# A nanobody against ribonuclease VapC

## The starting design and how it sits

The target is ribonuclease VapC from Verrucomicrobiota, possibly a single domain of it.

Target sequence: MIYFDSAYIAKFYLTEPDSARVKALAEAEGQVCCSIVGRVEVAQVFHRKFREDQVNREEARALFDQFDADCAAGLWTWLPLTHELAIEAAGAFRGLAPELALRTADAIHLASAKQHGLRAVFTNDSRMLAAAGAFKLGGKSI

Starting nanobody: DVQLVESGGGLVQPGGSLRLSCAASESISGIQMLAWYRQGPGEQRELVAVIFSNGGTFYADSVKGRFTISRDNAKNMVYLLMSNLRPEDTAVYYCNRLSEDPWGQGTQVTVSS

The predicted pose of the binder on its target:
């Protein structure tokens, strides 16, 4: 089981230079997990593409429909955002180095990966990569 | 950049079938979403069908049940099988990625007696 951030999951729906490599990694590992907050983030990515005129309404509908179908089919393993997880994510900021500009959702991703026994998080986000060690995780980018 | 070239259009009678082809200049295995669009005379270009890299599909309501989109990553091809064609399916058909400009030249489909 491998942990992807929401941007890595979005690459399955929107073509980016690394999409082929990201998909190949997921297929080799067999199971991909992410915090349930990432499900909201992927939906927001589709809405942003629509707001920015990179897709029209019917194209956005196609993206939303396919993502919902994949979720219902169990393609993505969504990890719950619990009360205990939120406390752990918030607590992580107490000792975080001041140059690490970790955002709220980033901390939830890292805390979720740690809580579920993952050893790494796959992301291209420099903030998550830099902060992964604070959660005793490896930050990996492909 | 991937270049996508449409072919397979032609004149067909109502109720007939036709298969359109879209040849890519390089590997499509990394392209998550490929689509067919069409533009009728004096009309705006409309989405017809989408195929995702995992095999998922989306169809416009006007073609659902009559058209089938498919992709062959090994041959770098996208196909549109059109069945039970109607005069209102007459259009120039285009193959593209959702986030890409520019458009190809398209392939003309004419459904007429």
């Amino acid at each position: 089981m491998i942990y992807f951030d929401s941007a890595y999951i979005a690459k399955f729906y929107l073509t980016e230079p690394d999409s082929a490599r990201v998909k190949a990694l997921a297929e080799a590992e067999g199971q991909v997990c992410c915090s349930i907050v990432g499900r909201v983030e992927v939906a927001q990515v589709f809405h942003r593409k629509f707001r920015e005129d990179q897709v029209n309404r019917e194209e956005a509908r196609a993206l939303f429909d396919q993502f919902d179908a994949d979720c219902a089919a169990g393609l993505w393993t969504w990890l719950p955002l619990t009360h205990e997880l939120a406390i752990e994510a918030a607590g992580a900021f107490r000792g975080l180095a001041p140059e690490l500009a970790l955002r709220t959702a980033d901390a939830i991703h890292l805390a979720s990966a740690k809580q579920h026994g993952l050893r790494a998080v796959f992301t291209n986000d420099s903030r998550m990569l830099a902060a992964a060690g604070a959660f005793k995780l490896g930050g990996k980018s492909i | 950049d991937v270049q996508l070239v449409e072919s397979g259009g032609g004149l067909v009678q109502p109720g007939g079938s036709l298969r359109l082809s879209c040849a890519a200049s390089e590997s499509i295995s990394g392209i998550q979403m490929l689509a067919w669009y069409r533009q009728g005379p004096g009309e705006q270009r409309e989405l017809v069908a989408v195929i995702f890299s995992n095999g998922g599909t989306f169809y416009a309501d006007s073609v659902k049940g009559r058209f089938t989109i498919s992709r062959d990553n090994a041959k770098n091809m996208v196909y549109l099988l059109m069945s039970n064609l109607r005069p209102e399916d007459t259009a120039v058909y285009y193959c593209n990625r959702l986030s890409e400009d520019p458009w190809g030249q398209g392939t003309q489909v004419t459904v007429s007696s």

Numbering runs sequentially along each chain, not by an antibody scheme. Every structure, and every verdict on whether a swap helps, harms or preserves binding, is computed rather than measured.

The nanobody's CDR2 lies along a target helix, with Phe52 against Leu63 and Gln66, and Phe58 against Arg61 and Ala62. Binder Ser53 and Asn54 hydrogen-bond to target Lys23 and Asp70, respectively. Binder Tyr37, Leu47 and Leu98 gather around target Glu59. In CDR1, Met33 meets target Leu63, while Gln32 rests against target Phe12, Tyr13 and Ser19 and makes a backbone hydrogen bond with Thr15.

## The target helix around Ala62

The first design puts histidine in place of Gly56 and isoleucine in place of Leu98. It ranks far worse than the start. Originally Gly56 grazes target Gln66 and Leu98 leans on target Glu59, but now the model cannot place the binder reliably. Lost glycine flexibility or isoleucine's branching could be responsible.

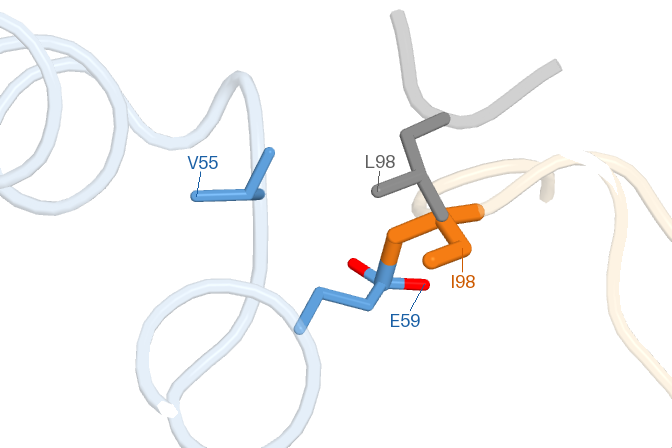
Isoleucine (orange) in place of Leu98 (gray), with target Val55 and Glu59 in blue. Here and below, any dashes link polar atoms that lie close in one sampled model; only those that persist from model to model count as bonds in the text.

Tyrosine in place of Phe52 also ranks far worse than the start. The phenylalanine sits against target Leu63 and Gln66, and the variant has no dependable docking. The added hydroxyl may lack room or a polar partner there.

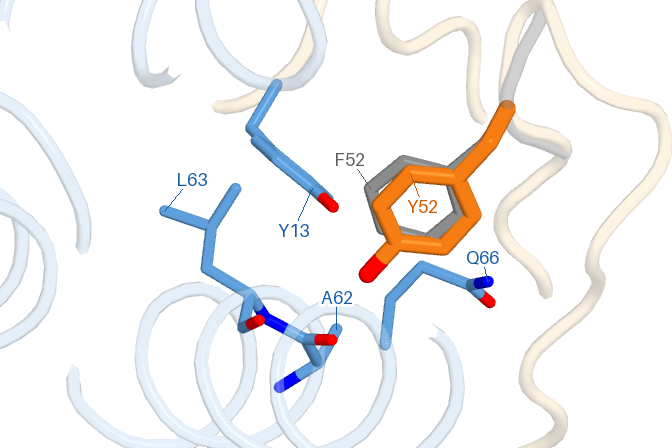
Tyrosine in place of Phe52, laid onto the earlier pose, near target Leu63 and Gln66.

With leucine in place of Phe58, the binder is far less likely to bind, by the model. The ring covers target Arg61 and Ala62, whereas the leucine design finds no convincing position. A branched side chain perhaps fits this helix surface poorly.

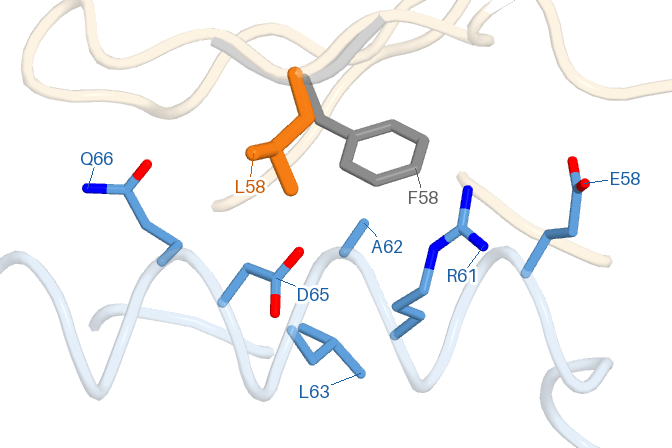
Leucine in place of Phe58, laid onto the earlier pose, near target Arg61 and Ala62.

Methionine in place of Phe52 ranks far worse, so the start remains the running best. Again the placement is uncertain. Methionine is hydrophobic but flexible, which suggests that the surface at target Leu63 and Gln66 needs a particular shape as well as a nonpolar partner.

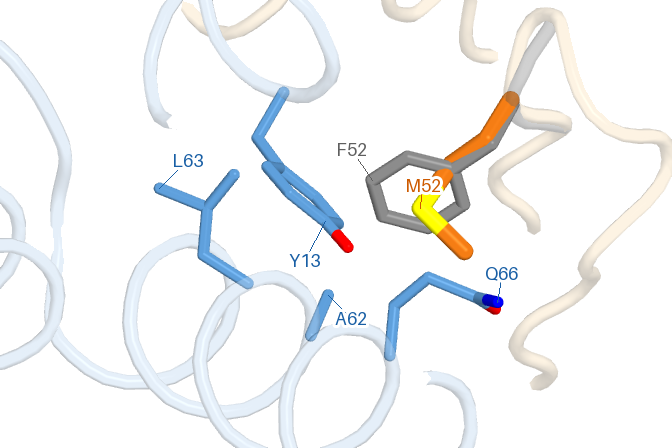
Methionine in place of Phe52, laid onto the earlier pose, near target Leu63 and Gln66.

## The target patch from Lys11 to Lys23

Tyrosine in place of Gly30 ranks better and becomes the running best. Glycine only skims target Thr15, Ser19 and Ala20, while tyrosine settles against Thr15. The gain plausibly comes from covering surface that glycine, with no side chain, leaves open.

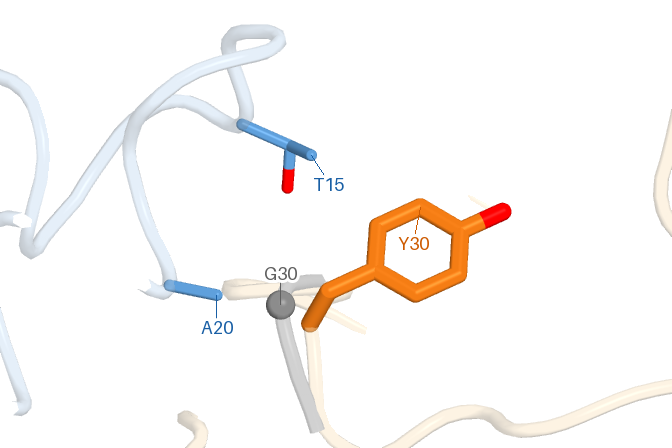
Tyrosine in place of Gly30, with target Thr15 and Ala20.

Arginine in place of Ser53 ranks far worse than the running best and is dropped. Serine hydrogen-bonds to target Lys23. Arginine presses against that lysine without the bond and brings positive charges together, so repulsion is the likely cost.

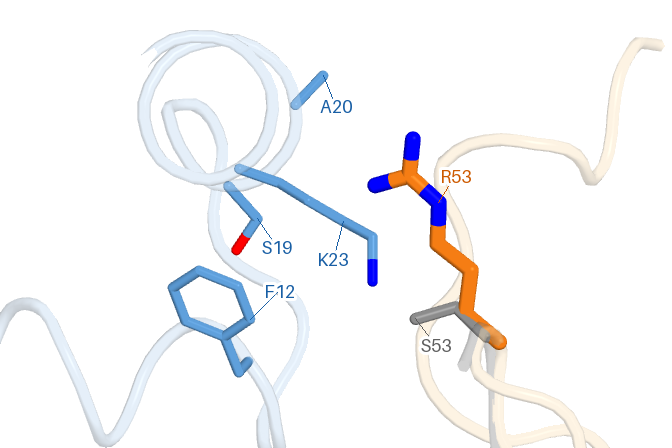
Arginine in place of Ser53, with target Phe12 and Lys23.

Tryptophan in place of Ser53 ranks better and is carried forward. It trades the bond to target Lys23 for contact with Phe12, Tyr13, Lys23 and Leu75, whose rings and aliphatic carbons probably suit a broad indole. Elsewhere, binder Ser29 gains a backbone hydrogen bond with target Lys23, binder Asn54 bonds to target Gln66, and binder Tyr30 leaves target Thr15.

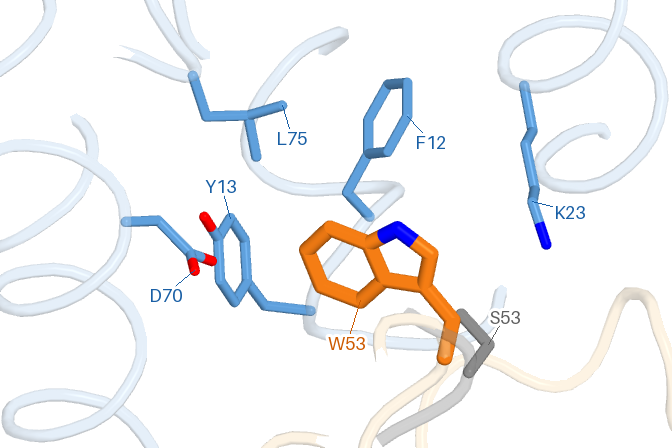
Tryptophan in place of Ser53, with target Phe12, Tyr13, Lys23 and Leu75.

The next design has asparagine in place of Gln32 and threonine in place of Asp101. It ranks far better, and both swaps join the running best. Gln32 lies against target Phe12, Tyr13, Thr15 and Ser19. The shorter asparagine keeps Phe12 and hydrogen-bonds to Lys23 and the backbone of Lys11 and Leu14, although binder Asn54 loses its bond to target Gln66. Position 101 has no lasting target contact before or after. The new bonds are a plausible explanation, but neither swap is tested alone.

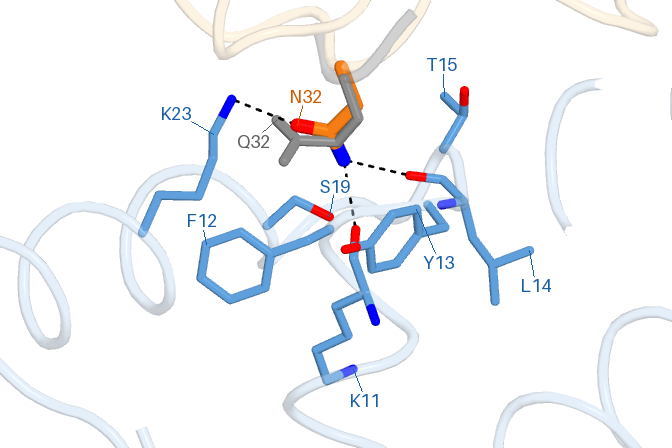
Asparagine in place of Gln32, with target Lys11, Phe12, Leu14 and Lys23.

## CDR3 and positions in the neighbouring loops

Asparagine in place of Ser99 makes binding less likely, by the model, and is not kept. Serine hydrogen-bonds to target Glu59 and the backbone of target Gln54, while asparagine merely rests against Glu59. The small hydroxyl seems to have the reach these partners need.

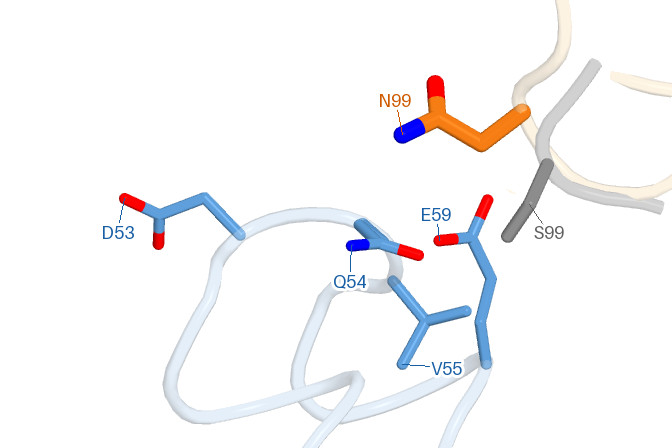
Asparagine in place of Ser99, with target Gln54, Val55 and Glu59.

Alanine in place of Tyr30, with isoleucine in place of Thr57, leaves the ranking about level, and the running best stands. Tyr30 by now lies against target Ala20, whereas alanine only brushes Ala20 and Lys23. Either residue at 57 scarcely reaches target Gln66. The tyrosine may be dispensable at this stage, unless the swaps offset each other.

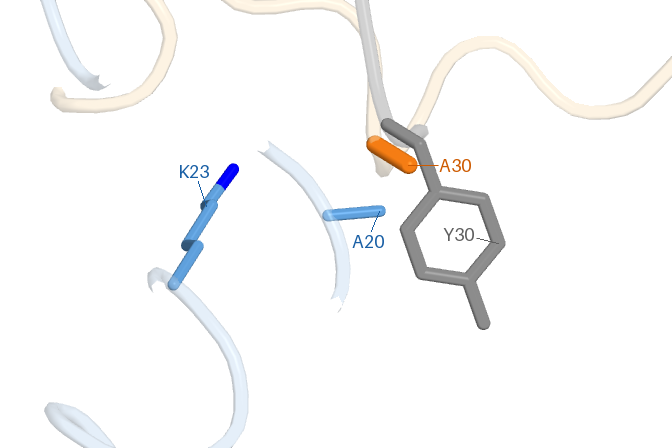
Alanine in place of Tyr30, with target Ala20 and Lys23.

Isoleucine in place of Val50 ranks worse and is set aside. Both make only glancing contact with target Ala62. However, binder Phe52 loses Ala62 and binder Phe58 picks up target Glu58, so the extra bulk may nudge the nearby rings.

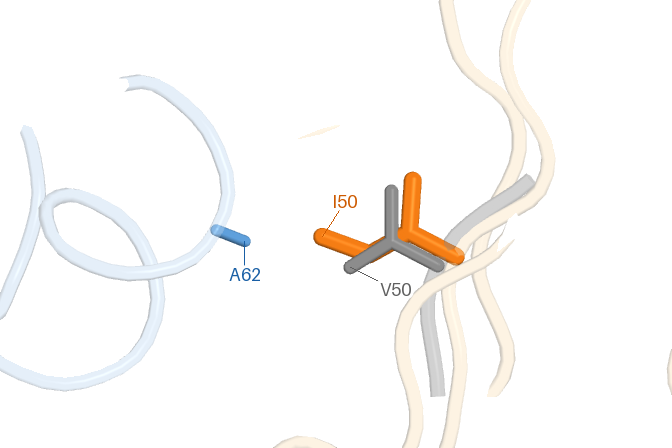
Isoleucine in place of Val50, with target Ala62.

A design with glycine in place of Glu100 ranks worse than the running best. A faint contact with target Thr15 disappears, and binder Asn32 loses its bond to the backbone of target Leu14. A looser CDR3 might support CDR1 less well.

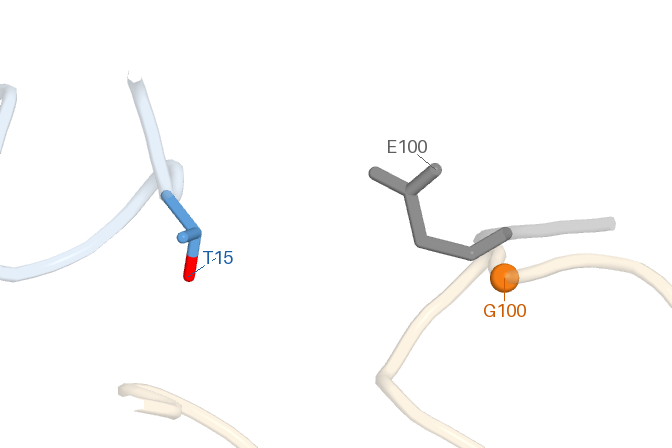
Glycine in place of Glu100, with target Thr15.

## Across the CDR2 and CDR1 face

Histidine in place of Tyr30, together with leucine in place of Phe52, ranks far worse. In the running best, Tyr30 meets target Ala20 and Phe52 meets target Ala62 and Gln66, but this variant cannot be placed with confidence. Earlier swaps at 52 make the leucine the likelier cause.

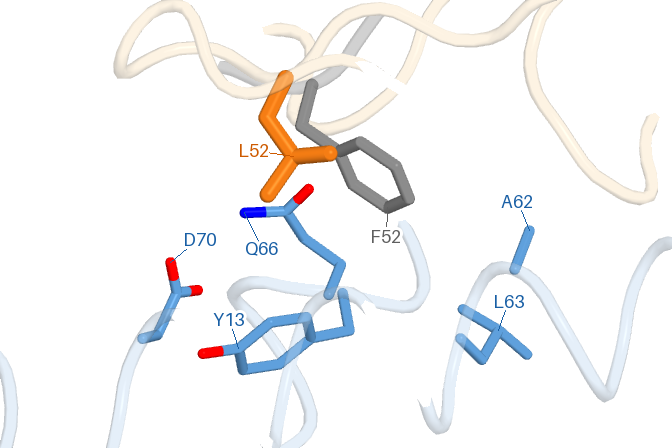
Leucine in place of Phe52, with target Ala62, Leu63 and Gln66.

With asparagine in place of Gly56 and tyrosine in place of Phe58, the design ranks far worse. Asn56 lies more fully against target Gln66 and bonds to Asp70. Tyr58 keeps target Arg61 and Ala62 and adds a bond to Glu58. Meanwhile, binder Asn32 loses its bond to target Leu14. The contacts, mostly gains, do not explain so large a drop.

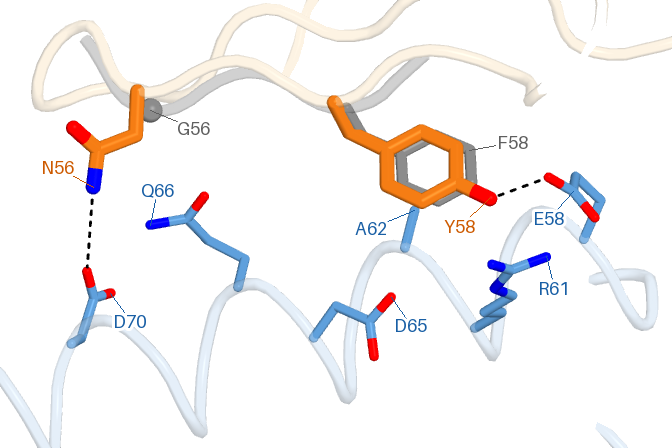
Tyrosine in place of Phe58 and asparagine in place of Gly56, with target Glu58, Arg61, Gln66 and Asp70.

Phenylalanine in place of Tyr30 plus isoleucine in place of Phe52 is far less likely to bind, by the model. No trustworthy arrangement replaces the old contacts with target Ala20, Ala62 and Gln66. This fits a need for phenylalanine at 52, though the swap at 30 may contribute.

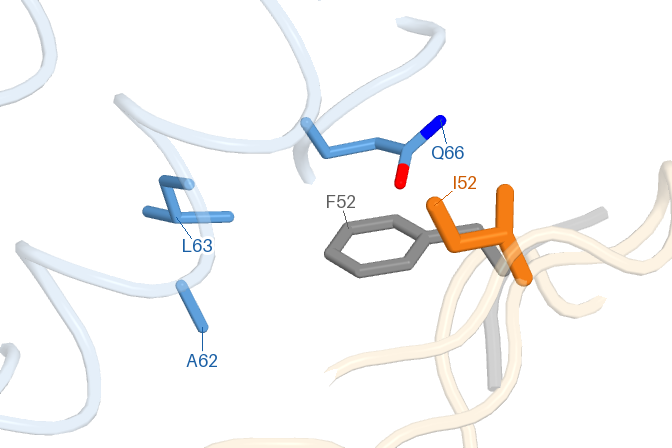
Isoleucine in place of Phe52, laid onto the earlier pose, near target Ala62 and Gln66.

Tryptophan in place of Asn32 ranks far worse. It lies against target Thr15, Ser19 and Lys23 but makes none of asparagine's hydrogen bonds, and binder Tyr30 comes away from target Ala20. Bulk apparently cannot replace a compact polar fit here.

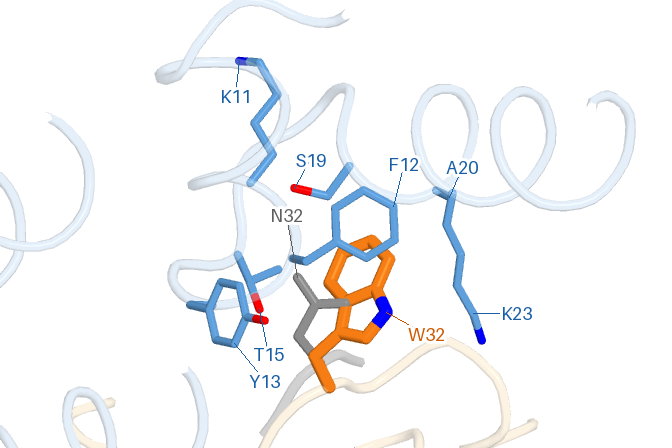
Tryptophan in place of Asn32, with target Lys11, Thr15, Ser19 and Lys23.

Pairing tyrosine in place of Phe52 with serine in place of Arg97 ranks far worse. Phe52 contacts target Ala62 and Gln66, and Arg97 contacts target Thr15, while the variant's position is unresolved. Tyrosine alone has the same effect on the starting design, so the serine's share is unknown.

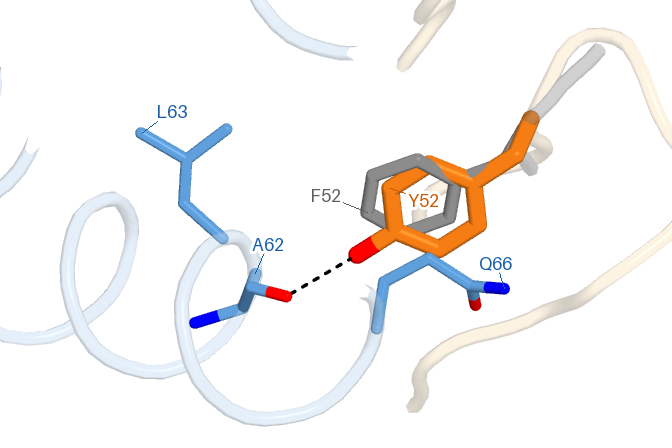
Tyrosine in place of Phe52, with target Ala62, Leu63 and Gln66.

Serine in place of Phe58, with histidine in place of Tyr59, ranks worse, leaving the running best unchanged. Where the ring covers target Arg61 and Ala62, serine just grazes Ala62. Position 59 loses its slight touch on Arg61, and binder Asp61 loses its salt bridge to that arginine. These losses probably outweigh new contacts from binder Met33 and Phe52 to target Leu63.

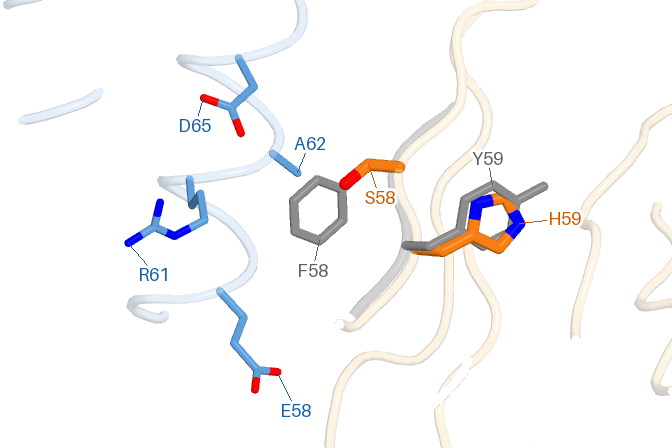
Serine in place of Phe58 and histidine in place of Tyr59, with target Arg61 and Ala62.

## The whole interface

The best design overall carries Tyr30, Asn32, Trp53 and Thr101. It ranks far better than the start, and its interface is predicted with confidence.

Final nanobody: DVQLVESGGGLVQPGGSLRLSCAASESISYINMLAWYRQGPGEQRELVAVIFWNGGTFYADSVKGRFTISRDNAKNMVYLLMSNLRPEDTAVYYCNRLSETPWGQGTQVTVSS

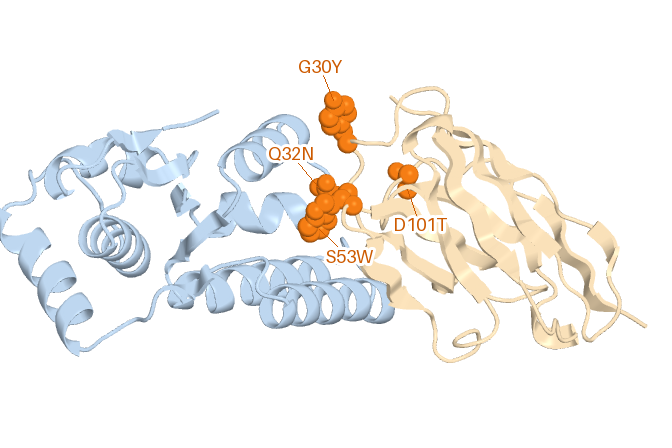
The final complex, with the target pale blue, the binder pale orange and side chains that differ from the start as orange spheres.

Along the target helix, the predictions favor phenylalanine at binder positions 52 and 58, since every design that replaces either ranks lower. Near target Phe12 and Lys23, they favor a large aromatic at 53 and, at 32, a short amide that reaches the target backbone. Around target Glu59, they favor serine's small hydroxyl at 99. Binder Tyr37, Leu47, Asn54 and Asp61 also carry contacts but are never varied. Position 30 looks more tolerant, and the contribution of Thr101 is unresolved.

The predictions argue against positive charge at 53, extra bulk at 32, 50 or 99, and glycine at 100. Replacing Gly56 also looks risky, though it is only tried alongside other swaps. Added contacts alone do not ensure a better ranking: the model prefers side chains whose size and chemistry match each patch while leaving neighbouring contacts largely intact.